# Editing a nanobody against a DUF2383 protein

The target is a DUF2383 domain-containing protein from the Bacteroidota/Chlorobiota group.

Target sequence: METNKTIDALNNLVEINNDRVEGYETALKETDAADLKTLFKNLIGTSQNNLNALSEEVLRLGGEPTASTRITGKFFRAWMDVKAALTGNDRHQILASCEFGEDKALEAYEEALKDSSKFSPEQVTMIREQQTRLRADHDRVRSLRDAAA

Starting nanobody, numbered sequentially like the target: EVQVVESGGGLVQPGGSLRLSCAASGFTFPFRRVHVAWYRQAPGNQHERVAIITTSNFAFYRDSVKGRFTISRDNAKNTGYLQMNSLKSEDTAVYYCATILPRTRGSSDVTYYWGQGTQVTVSS

The two are predicted to dock like this:
């Protein structure tokens, strides 16, 4: 009951990071810009580290890490917008669309932390550390977007 | 029909090594979509998970085998492996491979596909 709720909540964060990896791996293949490739690799790396820690915790609790991605309207739209901007080779729009997707990832972490009663103090610490790294990623994307205006 | 078949078990002396193989067939989806796990059961005990390698290629181990066992997978061959080094008498058990299809969006079901088991005996 409570453990199952914790597993589900952690797997929601697994889904978000699966989404980020899949989305940025697609973007990496579809850009020729060397600096965007470097950015996307770094963003993938953040989510891979998050996935490792989240997966370990889900397994420790007796659950199974999900392979699912979060296919919701706003998350799905963000990645479709990134793909469209890459086709048009519009650097500012590529970065703006990435920043929008990053905002949604941060919102999901904030929502998880609002109901922190599902988590142990150690799990909350892990989630806050991941949120901090995701915020750094978001701010870097926003800075690059603003520079491309 | 999905089949999971273990091989590589046997009798070894303490300190010895074995390599278990887990061959899967009959999936209607790519093998990369499953976690591969090794469980073991000694007589009178419950199953315990020894190692798991996830769909994202992260490996996790039971504390008692860390540093001695290594799990790996070859998705092109639909096969998982467990390299067991520095074997101890307490590692004696029937070892079972599980391929685990984790839940997908729109479903809460997790599906386990189990092998029949392979005996590992560590005895002087």

All structures and outcomes here are computed predictions, with no experiment to confirm them.

## Design 1: P102A

What happens when alanine replaces proline in the binder's CDR3 loop?

Result: P102A is predicted to improve binding. Proline rests against target A67, whereas alanine forms a backbone-to-backbone hydrogen bond with it, plausibly because alanine has the amide hydrogen that proline lacks. Binder R49 also gains a salt bridge to target E64, and a hydrogen bond to target T66 shifts from binder R103 to T104. This becomes the parent sequence.

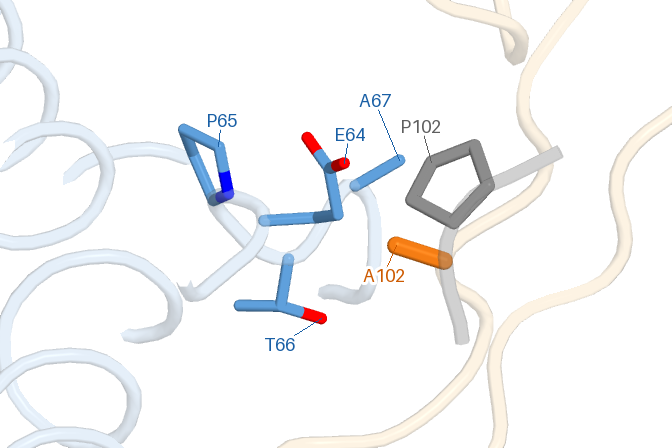
P102A beside target E64 through A67, with the old side chain gray, the new one orange and target residues blue. In every panel, a dashed line is a polar contact in that particular model; the discussion ignores those that don't recur across predictions.

## Design 2: I100K

How does lysine fare in place of a CDR3 isoleucine?

Result: Predicted affinity is far lower with I100K. Isoleucine lies against target E64, but the variant has no reliable bound structure. Although lysine could pair with glutamate, this position seems to need nonpolar packing more than an opposite charge.

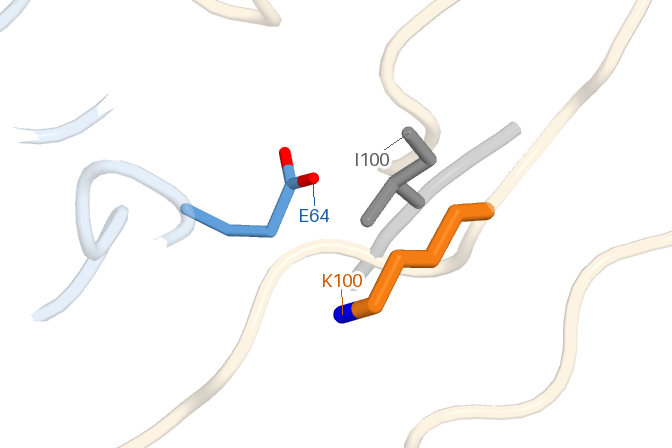
I100K beside target E64.

## Design 3: A102Y and R105A

What if CDR3 gains a ring at 102 and sheds its arginine at 105?

Result: The modelled interaction gets much weaker. In the parent sequence, A102 bonds to the backbone of target A67, while R105 contacts target N11, hydrogen-bonds to N12 and forms a salt bridge with E15. The variant cannot be placed with confidence, and crowding, lost polar contacts or both could be responsible.

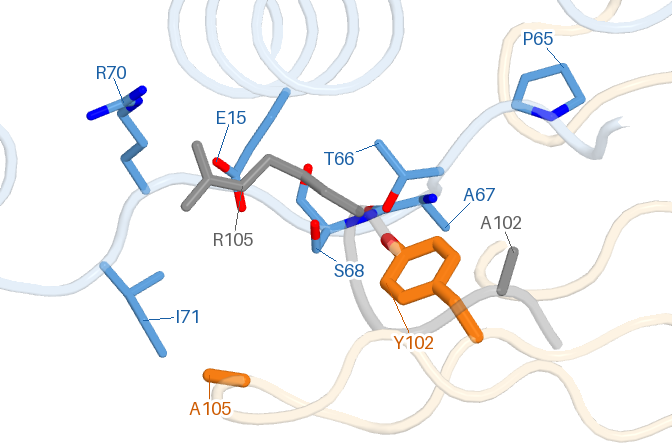
A102Y and R105A overlaid on the parent's pose, near target E15, A67 and R70.

## Design 4: I52F

In CDR2, does it matter which hydrophobic side chain occupies position 52?

Result: I52F is predicted to be strongly deleterious. Isoleucine meets L59 on a target helix, and with phenylalanine no dependable binding arrangement emerges. The rigid ring may be too large for the space.

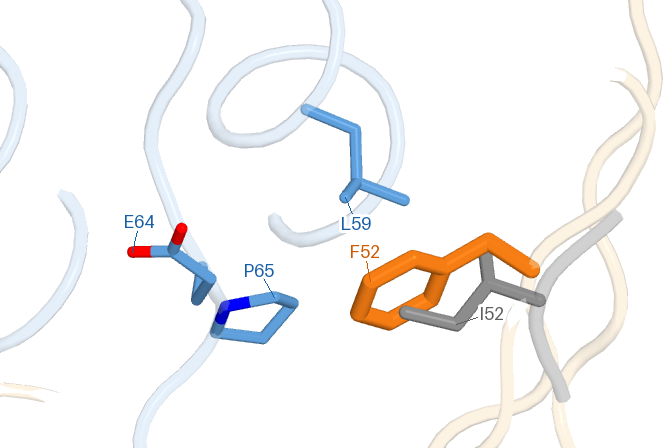
I52F near target L59, E64 and P65.

## Design 5: R103Y and V110L

What do tyrosine at 103 and leucine at 110 bring to CDR3?

Result: Together they are predicted to impair binding. R103 only grazes target T66 and S68, whereas tyrosine packs against S68 and adds a backbone hydrogen bond. Leucine, like valine, contacts target E64. These contacts do not explain the decline, and neither edit can be singled out.

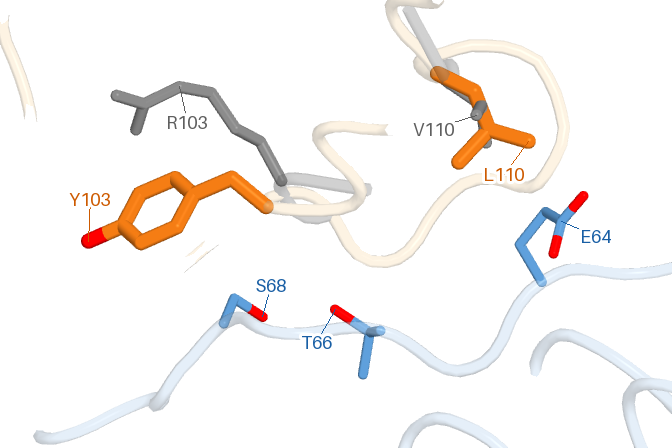
R103Y and V110L with target E64, T66 and S68.

## Design 6: I52F and F60R

Does I52F behave differently when arginine replaces the binder's F60, also in CDR2?

Result: Predicted affinity is far lower than for the parent sequence. There, I52 and F60 share target L59, and F60 also covers target S55 and E56. The variant's placement is uncertain. Since I52F alone carries a large penalty, the effect of F60R remains unknown.

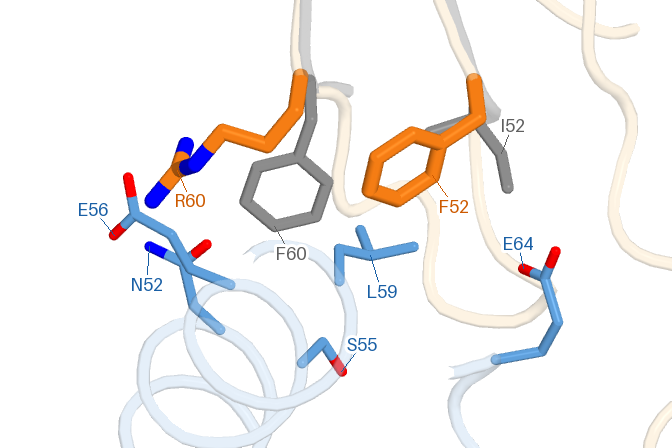
I52F and F60R superimposed on the parent's pose, near target S55, E56 and L59.

## Design 7: H35Y

How does CDR1 respond to exchanging one polar ring for another?

Result: H35Y makes the modelled interaction much weaker. Histidine both packs against target P65 and hydrogen-bonds to its backbone, while tyrosine yields no trustworthy complex. Its longer reach probably cannot reproduce that geometry.

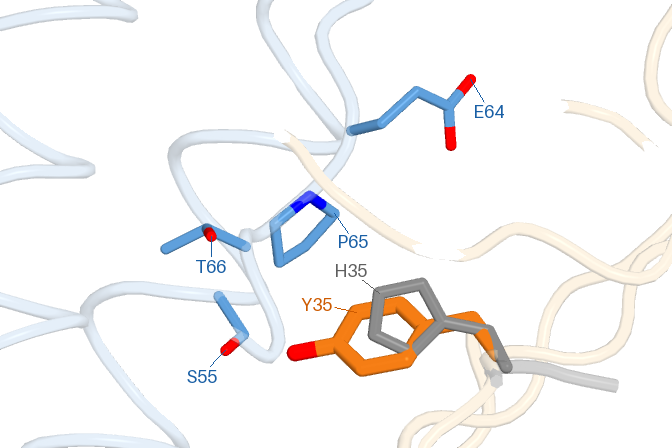
H35Y near target S55, E64, P65 and T66.

## Design 8: A102R

What about a long, charged side chain at CDR3 position 102?

Result: A102R is predicted to impair binding severely. Alanine sits backbone to backbone with target A67, but arginine leaves the binding mode unresolved. Along with the proline and tyrosine variants, this suggests a need for both small size and a free backbone amide.

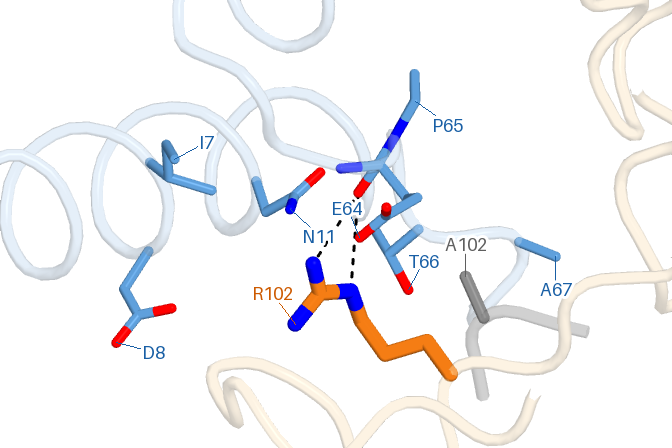
A102R with target D8, N11 and E64 through A67.

## Design 9: R105Y

What changes when tyrosine takes over from arginine at CDR3 position 105?

Result: Predicted affinity is lower. Tyrosine still touches target E15 but gives up the salt bridge and the contacts with target N11 and N12. Binder T104 also loses its hydrogen bond to target T66. Arginine's charge and multiple hydrogen-bond donors appear better suited to this polar helix face.

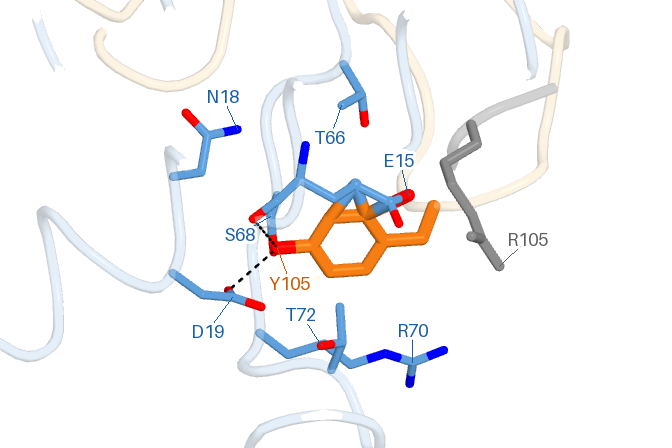
R105Y near target E15, N18, T66 and R70.

## Design 10: H35M and F60K

Suppose methionine enters CDR1 at 35 and lysine enters CDR2 at 60: what follows?

Result: The pair is predicted to be highly deleterious, and no clear bound structure emerges. Methionine cannot donate histidine's hydrogen bond to target P65, and lysine lacks the flat face that F60 lays over target S55, E56 and L59. Either loss might account for the outcome.

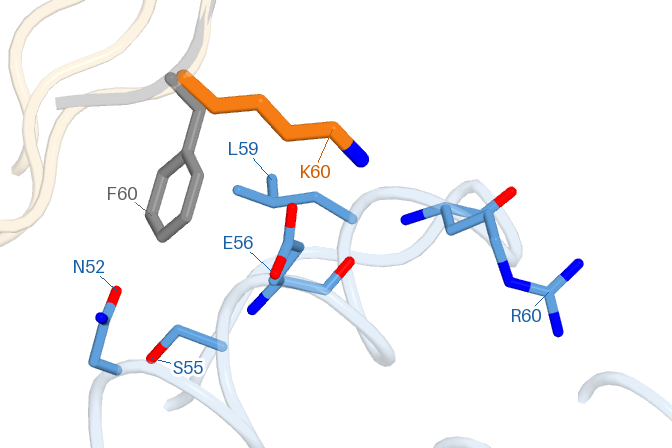
F60K overlaid on the parent's pose, near target S55, E56 and L59.

## Design 11: F58L and T104N

How do leucine at CDR2 position 58 and asparagine at CDR3 position 104 perform together?

Result: The combination is predicted to be roughly neutral, and the parent sequence stays. Leucine keeps phenylalanine's contacts with target L51 and N52 but loses Q48. Asparagine loses threonine's backbone hydrogen bond to target T66. Elsewhere, binder R103 gains a hydrogen bond to target S68, while binder S107 loses one to target D8. Gains and losses may offset each other.

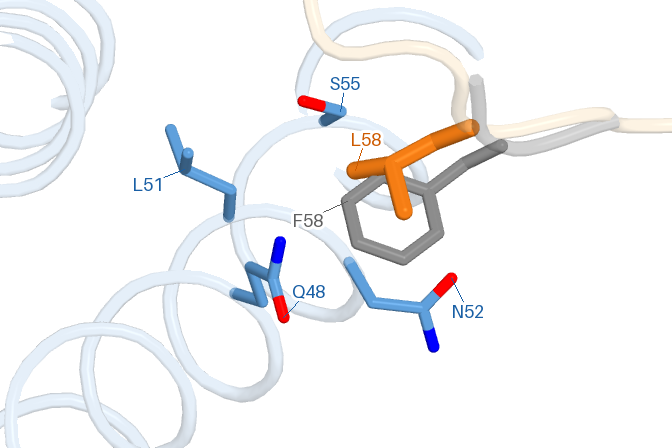
F58L beside target Q48, L51, N52 and S55.

## Design 12: F58Q

And if that same CDR2 position holds a polar glutamine?

Result: The modelled interaction gets weaker. Glutamine retains contact with target L51 and N52 and hydrogen-bonds to the backbone of Q48, but binder R105 loses its hold on target N11 and N12. A hydrophobic side chain seems preferable here, perhaps because one hydrogen bond does not repay stripping water from an amide.

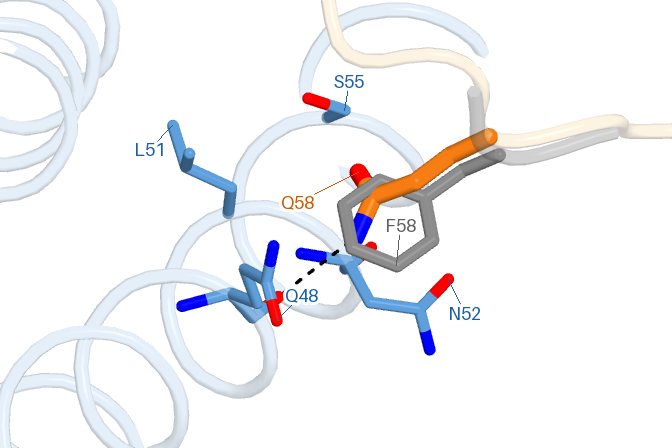
F58Q beside target Q48, L51, N52 and S55.

## Design 13: R103L

What does trading arginine for leucine do at CDR3 position 103?

Result: R103L is predicted to be beneficial and joins the parent sequence. Where arginine merely brushes target T66 and S68, leucine settles against target A67. A compact nonpolar side chain plausibly suits that alanine better than a charge without a partner.

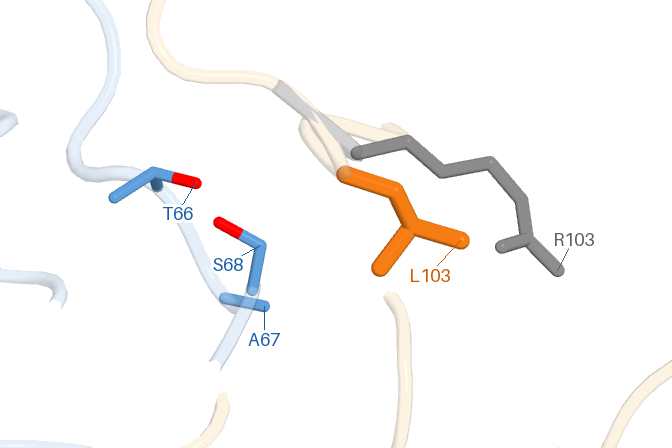
R103L with target T66, A67 and S68.

## Design 14: G106R

What is the effect of replacing a flexible CDR3 glycine with arginine?

Result: Predicted affinity is higher, and G106R is carried forward. Neither residue makes much contact with target D8. However, neighboring binder S107 gains a hydrogen bond to D8, while binder L103 loses its packing against target A67. The benefit may be indirect, arising from a change in loop shape.

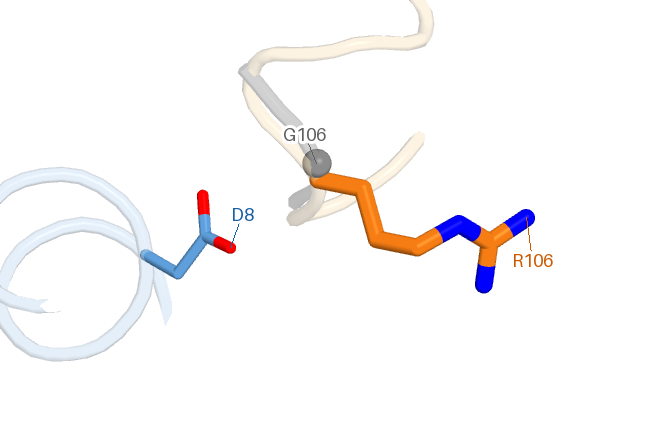
G106R near target D8.

## Design 15: T55A and S56N

What comes of shortening one CDR2 side chain and lengthening its neighbor?

Result: The modelled interaction gets stronger, and both edits are kept. Alanine gives up most of threonine's contact with target A67. Serine scarcely reaches target N18 and L51, whereas asparagine hydrogen-bonds to N18. That bond is a plausible contributor, though neither edit is tested alone.

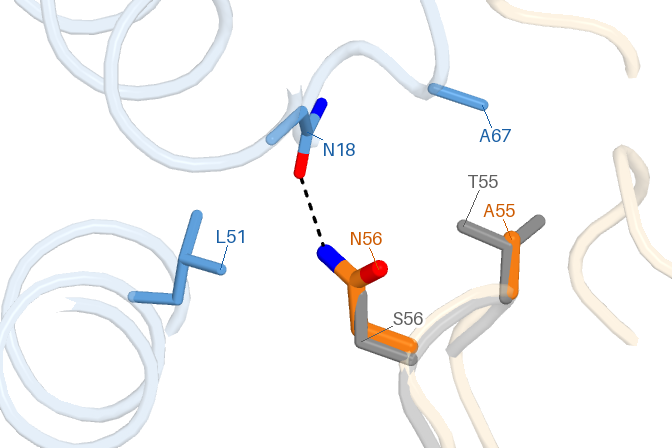
T55A and S56N with target N18, L51 and A67.

## What does this target want from a binder?

The best design carries T55A, S56N, P102A, R103L and G106R, and its predicted affinity is far higher than the starting nanobody's.

Final sequence: EVQVVESGGGLVQPGGSLRLSCAASGFTFPFRRVHVAWYRQAPGNQHERVAIITANNFAFYRDSVKGRFTISRDNAKNTGYLQMNSLKSEDTAVYYCATILALTRRSSDVTYYWGQGTQVTVSS

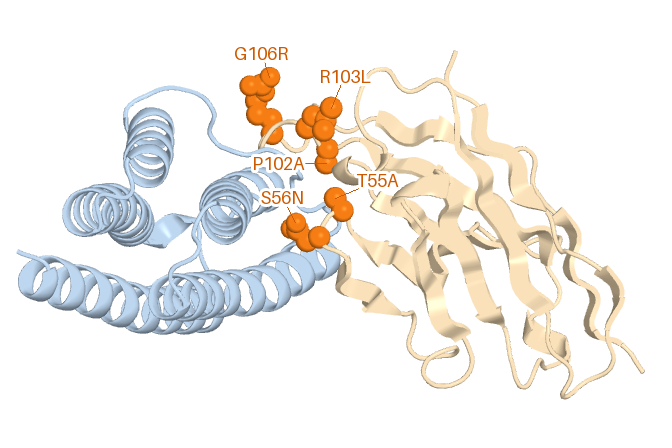
The final complex, with the target pale blue, the binder pale orange and side chains that differ from the start as orange spheres.

Along the target loop from E64 to A67, the predictions favor a close fit: binder histidine at 35, isoleucine at 100 and a small residue at 102 whose backbone can hydrogen-bond. Binder R49 and Y112 supply polar partners for target E64.

On the target helix from Q48 to L59, they favor hydrophobic binder residues: isoleucine at 52 and phenylalanine at 58 and 60, with leucine possibly tolerated at 58. The target's polar face from D8 to E22 is met by charged or hydrogen-bonding binder residues, namely R33, N56, R105 and S107. Leucine at 103 and arginine at 106 are also favored, despite little direct contact in the final model.

The predictions argue against extra bulk at binder positions 35, 52 and 102, lysine at 100, glutamine at 58 and tyrosine at 105. They also show that a new hydrogen bond need not raise predicted affinity, so each edit should be judged across the whole interface.